# Substitutions in a nanobody designed against a BON domain-containing protein

The target is a BON domain-containing protein from the Terrabacteria group.

Target sequence: MNTTRSIRITVRGRLSGHLAATFDGMTLVRGTGVTQLVGEVADQAHLHGLLSRVRDLGLELESVVVADPEPARPDREA

Starting nanobody, numbered sequentially: QVQLVESGGGLVQAGGSLRLSCAASGYTSSILTMGWFRQAPGKEREGVAAMLIGLDVALYADSVKGRFTISRDKGKNTVYLQMDSLKPEDTATYYCAAFILENGRLQGEHWGQGTQVTVSS

This is the structural model for those sequences.
Amino acid sequence: MNTTRSIRITVRGRLSGHLAATFDGMTLVRGTGVTQLVGEVADQAHLHGLLSRVRDLGLELESVVVADPEPARPDREA
Amino acid sequence: QVQLVESGGGLVQAGGSLRLSCAASGYTSSILTMGWFRQAPGKEREGVAAMLIGLDVALYADSVKGRFTISRDKGKNTVYLQMDSLKPEDTATYYCAAFILENGRLQGEHWGQGTQVTVSS
């Protein structure tokens, strides 16, 4: 089957845009009191790198879940 | 305090199969991931496969997709790596690794001692 998974990593607190950019392939979505990192994770090394970053930054990990894939939106929405 | 023990390595001819096991013991209640890395002499360690234990999501390196399968024994903290269609370039020491989540924090990455896989041409 497909090996690609869309993953949502939720950490407590706010990540600066600079630090969020170090999470390769992830889109930052800020919420109340949390930051979500959402993106497709295609292989083991990508997953490992993301989790290692969470650990190295000392972030409080709230959840890791499979998320529905987001369709591409190259144009502005109406 | 988590201990990881690998087994199942050995010598095999190209095209053959091996099955690696990794059993976790000790304080295992919050294992987030278990997976496999490998390192050949003179090369950097590379990821092979990983499983998010609570979600049953398996991810692989591109070089092993379609040939290797990670699975787990439900009810146990044991994961397996079924390796089929083995090639000489799969020769390496294979290490089991785990991320442990405690009190909302990922506690260090835990590693086993490794098991040798040698694939002869």
């Amino acid at each position: 089957m497909n090996t690609t998974r869309s993953i949502r990593i939720t950490v407590r607190g706010r990540l600066s845009g600079h630090l969020a950019a170090t999470f390769d392939g992830m889109t930052l979505v800020r919420g109340t009191g949390v930051t979500q990192l959402v993106g497709e994770v295609a292989d083991q090394a990508h997953l490992h790198g993301l989790l290692s970053r969470v650990r190295d930054l000392g972030l409080e990990l709230e959840s890791v879940v499979v998320a529905d894939p987001e369709p591409a939106r190259p144009d502005r929405e109406a | 305090q988590v201990q990881l023990v690998e087994s199942g390595g050995g010598l095999v001819q190209a095209g053959g199969s091996l099955r690696l096991s990794c059993a976790a013991s000790g304080y295992t209640s919050s294992i987030l991931t278990m997976g496999w890395f490998r390192q050949a002499p003179g090369k950097e360690r590379e990821g092979v496969a990983a499983m998010l234990i609570g979600l049953d999501v398996a991810l692989y390196a591109d070089s092993v997709k379609g040939r290797f399968t990670i699975s787990r024994d439900k009810g146990k903290n044991t994961v397996y790596l079924q390796m089929d269609s083995l090639k000489p370039e799969d020769t390496a020491t294979y290490y089991c690794a785990a991320f442990i989540l405690e009190n909302g924090r990922l506690q260090g990455e835990h590693w086993g001692q490794g098991t040798q896989v040698t694939v002869s041409s």

None of these binders was made or assayed, so every structure and outcome is a prediction.

## L55→I

The binder's L55, in CDR2, rests against target strand residues V64 and V65. With isoleucine here, predicted affinity is higher, and this candidate becomes the current lead. I55 keeps only the V65 contact, so any benefit may lie in how its branched side chain fits the strand.

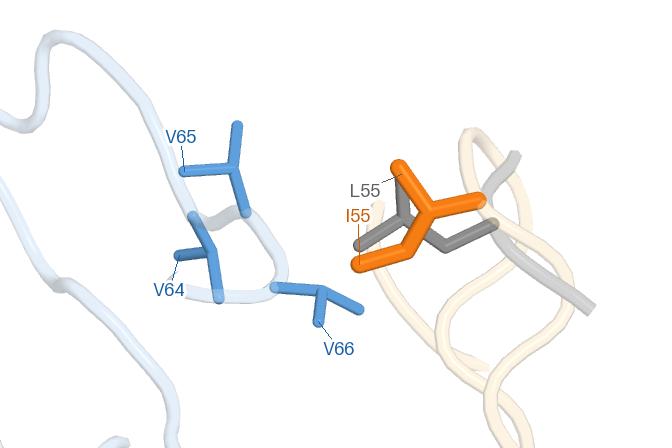
L55→I beside target V64, V65 and V66, with the old side chain gray, the new one orange and target residues blue. Dashes in these pictures mark polar contacts in a single prediction; the text goes by what most predictions agree on, which may be fewer bonds.

## L59→I

Also in CDR2, the binder's L59 touches target V41, D43 and L47. Isoleucine underperforms in silico and is dropped. It reaches the same residues, and binder A50 gains contact with target Q44, so the contacts leave the setback unexplained.

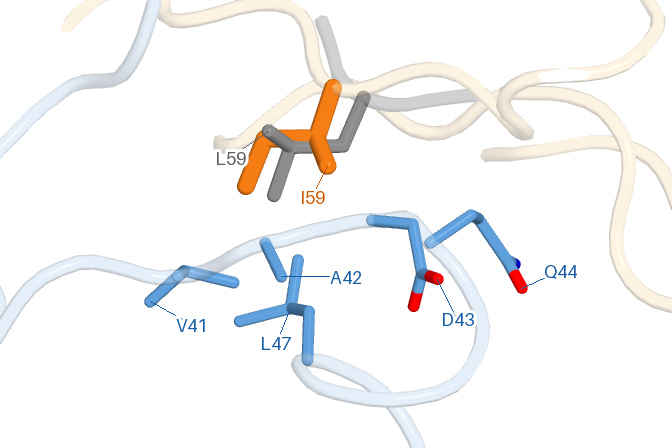
L59→I with target V41, D43 and L47.

## E102→L

The binder's E102, in CDR3, has no lasting contact with the target. Leucine is predicted to be advantageous and joins the current lead. It makes no stable contact either, suggesting an indirect effect, perhaps on loop shape or charge.

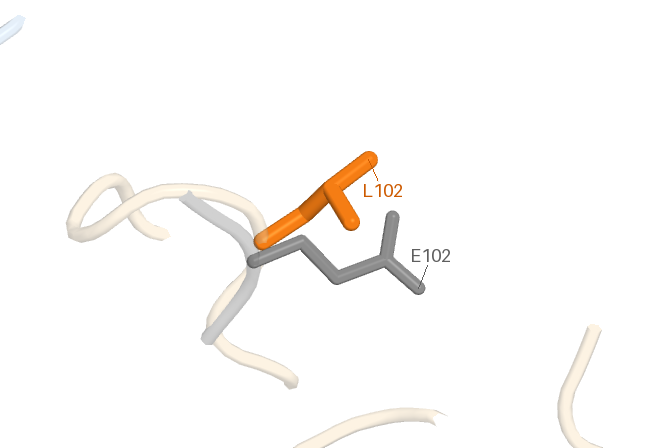
E102→L, with no target residue close enough to draw.

## L59→R

This candidate puts arginine where the binder's leucine meets target V41, D43 and L47. It comes out far behind in the prediction, and the current lead stands. No reliable bound arrangement emerges, leaving the cause unclear.

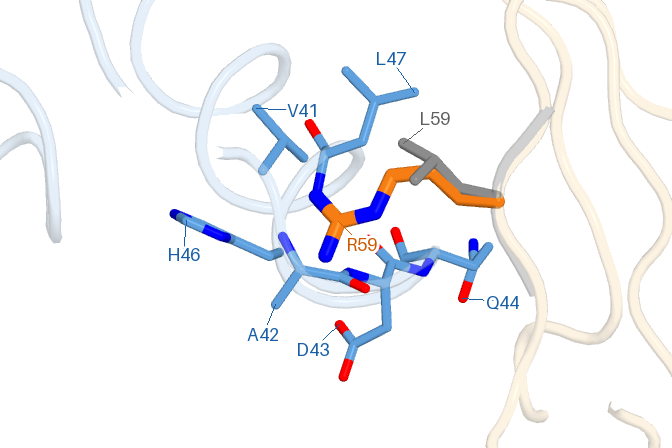
L59→R overlaid on the earlier design's pose, near target V41, D43 and L47.

## L106→P

In CDR3, the binder's L106 nestles among target helix residues L51, V54 and R55 and loop residue L61. Proline is predicted to be severely damaging, so leucine stays. The model cannot place this binder with confidence. Proline probably fills the greasy patch poorly while also constraining the backbone.

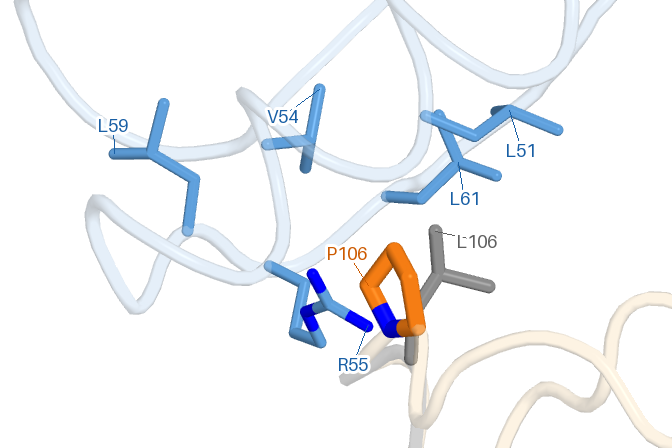
L106→P among target L51, V54, R55 and L61.

## Q107→L

The binder's neighboring Q107 only grazes target R55. Predicted affinity is much lower with leucine, and the substitution is discarded. L107 has no persistent target contact, but losing so faint a touch hardly explains so large a drop.

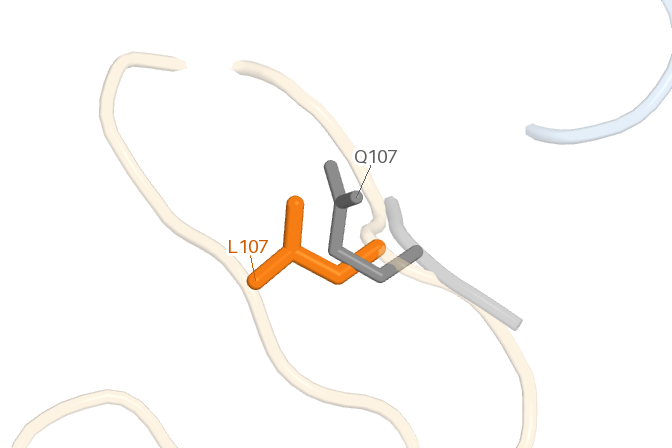
Q107→L, with no target residue within drawing range.

## L32→Y

The binder's L32, in CDR1, leans on target L51. Tyrosine underperforms by a wide margin in silico and is not kept. The complex no longer takes a dependable shape, possibly because the larger ring crowds a space suited to leucine.

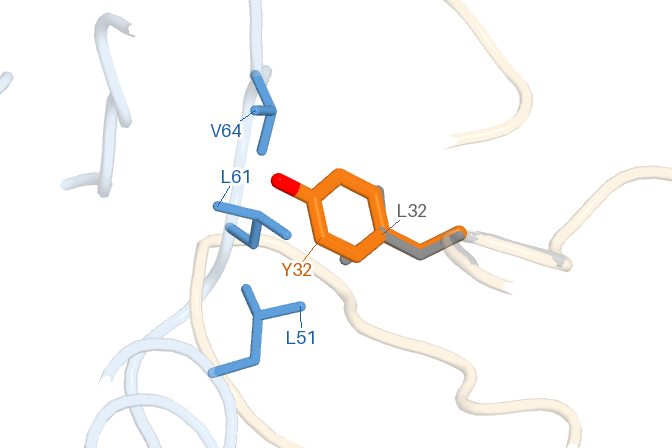
L32→Y superimposed on the earlier pose, with target L51, L61 and V64.

## T33→S/L59→R/G104→R

Three binder positions change together. T33 in CDR1 brushes target L51, L59 touches target V41, D43 and L47, and G104 in CDR3 forms a backbone-to-backbone hydrogen bond with target L61. The combination comes out ahead in the prediction, and all three substitutions enter the current lead.

S33 still just brushes L51. R59 gives up L47 but keeps V41 and D43, adding a hydrogen bond to the V41 backbone. R104 retains the L61 bond and lies against target E60 and R12, despite sharing the latter's positive charge. Since L59→R fared badly alone, its effect seems to depend on its companions, and no single substitution can take the credit.

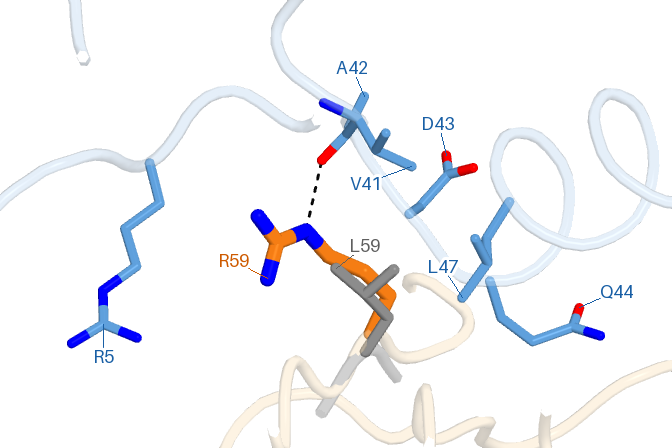
The L59→R substitution of this candidate, with target V41, D43 and L47.

## S33→P

The binder's S33 makes only glancing contact with target L51. Proline is predicted to weaken binding sharply, so serine remains. No convincing complex forms in the model. With little contact to lose, a distorted CDR1 backbone is a plausible cause.

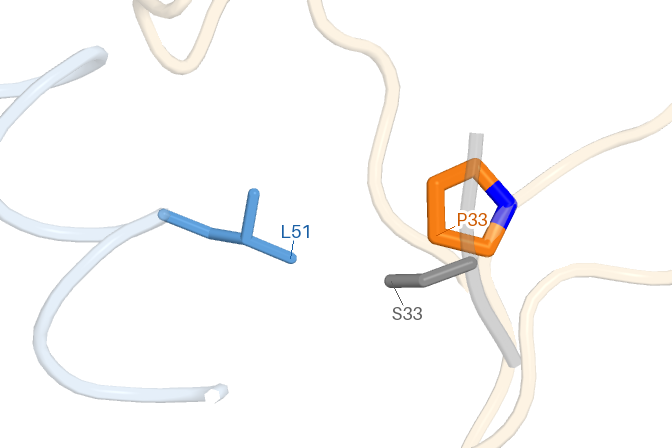
S33→P placed on the earlier pose, beside target L51.

## R59→L/F99→W/R104→N

Binder R59 hydrogen-bonds to target V41, F99 in CDR3 covers target H48, L51 and R55, and R104 meets target R12, E60 and L61. Replacing all three lowers predicted affinity, and the current lead is unchanged.

Binder L59 regains target L47 but loses the hydrogen bond. W99 adds target S52, while N104 bonds to the L61 backbone but lets go of R12 and E60. Contacts from binder L32 to target L61 and binder E109 to target H48 also fall away. Losing the arginines' interactions may outweigh the gains, though the three effects cannot be separated.

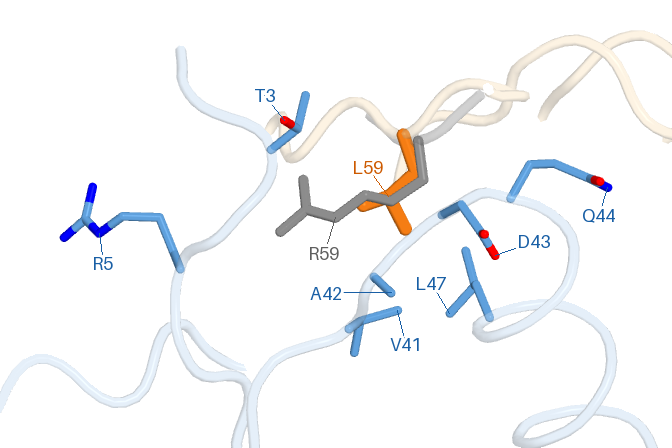
The R59→L substitution of this candidate, with target V41, D43 and L47.

## E109→P

The binder's E109, in CDR3, sits against target H48 and hydrogen-bonds to it. The proline candidate outperforms the current lead in silico and replaces it.

P109 still touches H48, without the hydrogen bond, and the backbone of binder G108 now bonds to target R55. Binder L32, V57 and F99 lose contact with target L61, I7 and R55, respectively. Proline may hold the loop in a shape that presents its backbone to R55, making up for those losses.

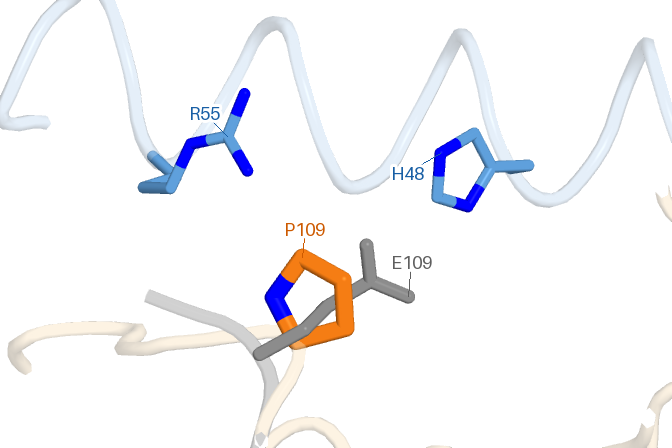
E109→P with target H48 and R55.

## R105→Q

The binder's R105, in CDR3, now only skims target G58. Glutamine is predicted to be tolerated but offers no advantage, so arginine stays. Q105 lightly touches target G58, L59 and E60, suggesting that neither side chain contributes much here.

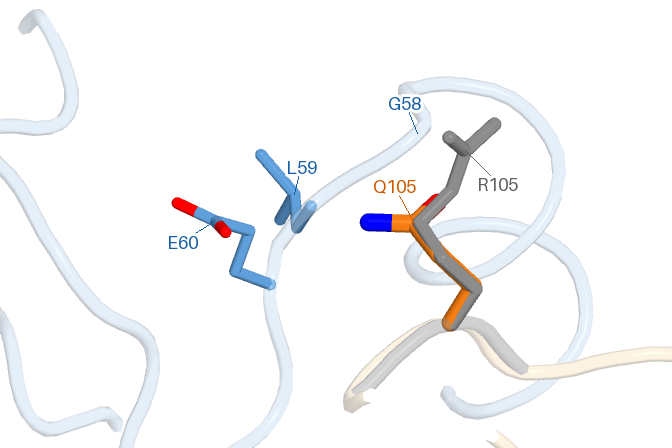
R105→Q alongside target G58, L59 and E60.

## L106→Q

Binder L106 is seated against target L51, V54 and R55. With glutamine, predicted affinity is far lower, and leucine is retained. The model finds no trustworthy binding position. A polar amide probably suits this hydrophobic patch poorly, which together with the proline result points to a need for leucine's shape and greasiness.

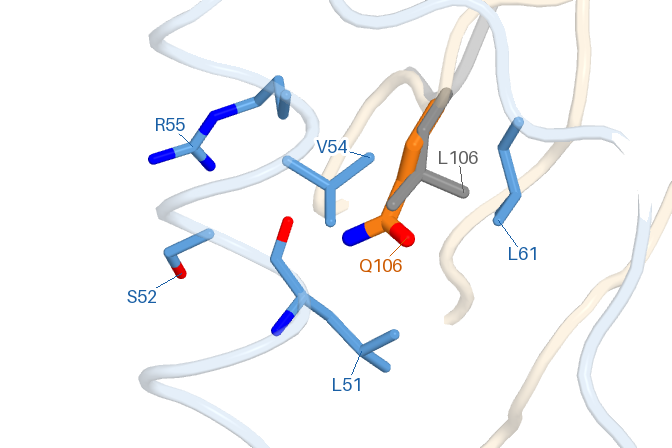
L106→Q laid over the earlier pose, near target L51, V54 and R55.

## G108→D

The binder's G108 hydrogen-bonds to target R55 through its backbone. Aspartate comes out behind in the prediction and is set aside. D108 trades that bond for a salt bridge with R55, and binder L32 gains contacts with target L51 and L61. Glycine may permit a backbone geometry worth more than the charge pair.

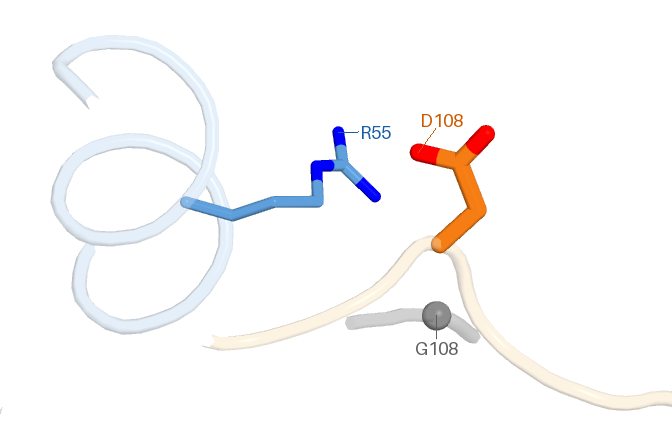
G108→D next to target R55.

## L101→F/L106→Y/G108→H

In the binder's CDR3, L101 touches target L61, L106 meets target L51, V54 and R55, and G108 bonds to R55. Putting rings at all three positions is predicted to be highly damaging, and none is carried forward. The binder's placement becomes uncertain. Crowding is a reasonable guess, but no one ring can be blamed.

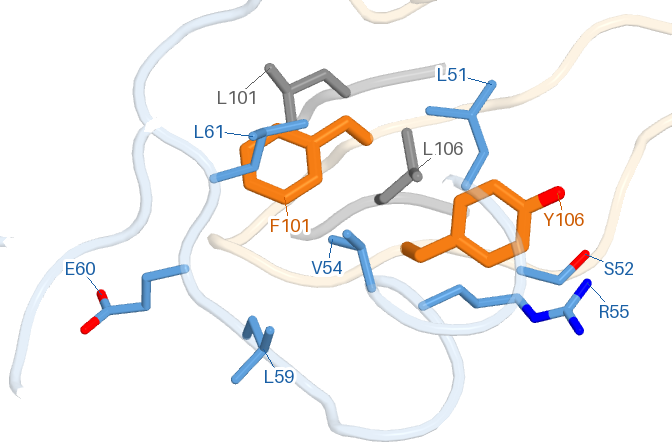
L106→Y and L101→F overlaid on the earlier pose, with target L51, V54, R55 and L61.

## L102→R

The binder's L102 makes no consistent target contact. Predicted affinity is essentially unchanged with arginine, so the current lead keeps leucine. R102 also stays clear, although binder L52 gains target I7, and binder R105 meets target G58 and forms a salt bridge with target E60. Since leucine and arginine fare alike, the earlier gain may have come from removing glutamate.

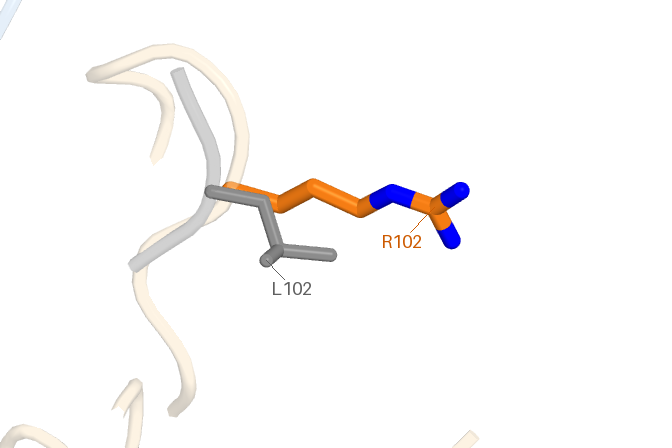
L102→R, with no target residue near enough to show.

## R105→E/G108→N/P109→S

Binder R105 grazes target G58, G108 bonds to target R55, and P109 rests on target H48. This triple substitution falls far behind in the prediction and is rejected. No credible complex results. Losing the glycine–proline pair could reshape CDR3, and E105 might repel target E60, but neither idea is tested separately.

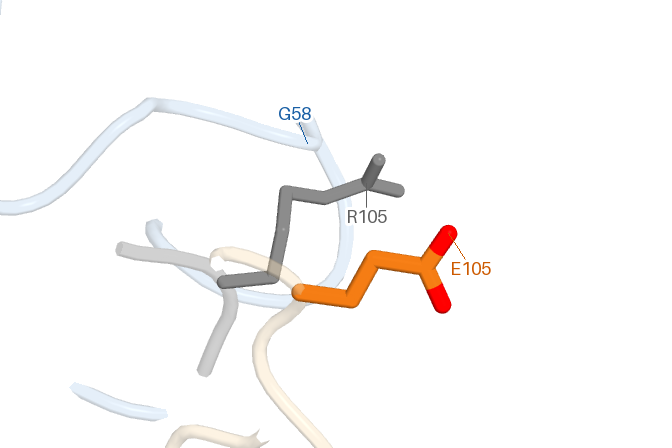
R105→E superimposed on the earlier pose, near target G58.

## The resulting design and the target's preferences

The best design overall carries T33→S/L55→I/L59→R/E102→L/G104→R/E109→P. It far outperforms the starting nanobody in silico, and its interface is modelled with confidence.

Final sequence: QVQLVESGGGLVQAGGSLRLSCAASGYTSSILSMGWFRQAPGKEREGVAAMLIGIDVARYADSVKGRFTISRDKGKNTVYLQMDSLKPEDTATYYCAAFILLNRRLQGPHWGQGTQVTVSS

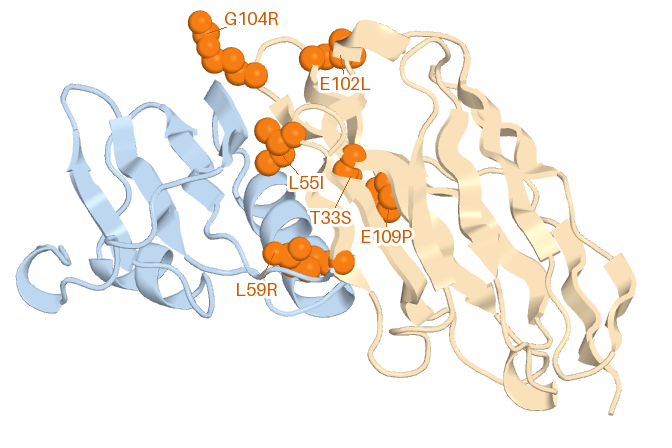
The whole final complex, with the target pale blue, the binder pale orange and side chains that differ from the start as orange spheres.

The predictions favor hydrophobic cover for the target's helix. Binder L106 meets L51, V54 and R55, F99 meets H48 and L51, F37 and P109 flank H48, and L52 touches L47. Along the target's V64–V66 strand, aliphatic side chains suit, with isoleucine at binder position 55 and leucine at 32. Binder L101 adds a hydrophobic contact with target L61.

Backbone hydrogen bonds complete the modelled interface: binder Y60 to target Q44, R104 to target L61, G108 to target R55, and R59 to target V41. The arginines at binder positions 59 and 104 are supported only as a set with S33.

The predictions argue against proline at binder positions 33 and 106, glutamine at 106, tyrosine at 32, isoleucine at 59, leucine at 107, aspartate at 108, and several bulky rings added to CDR3 at once. There is more freedom at 102, where leucine or arginine serves, and at 105, which accepts arginine or glutamine.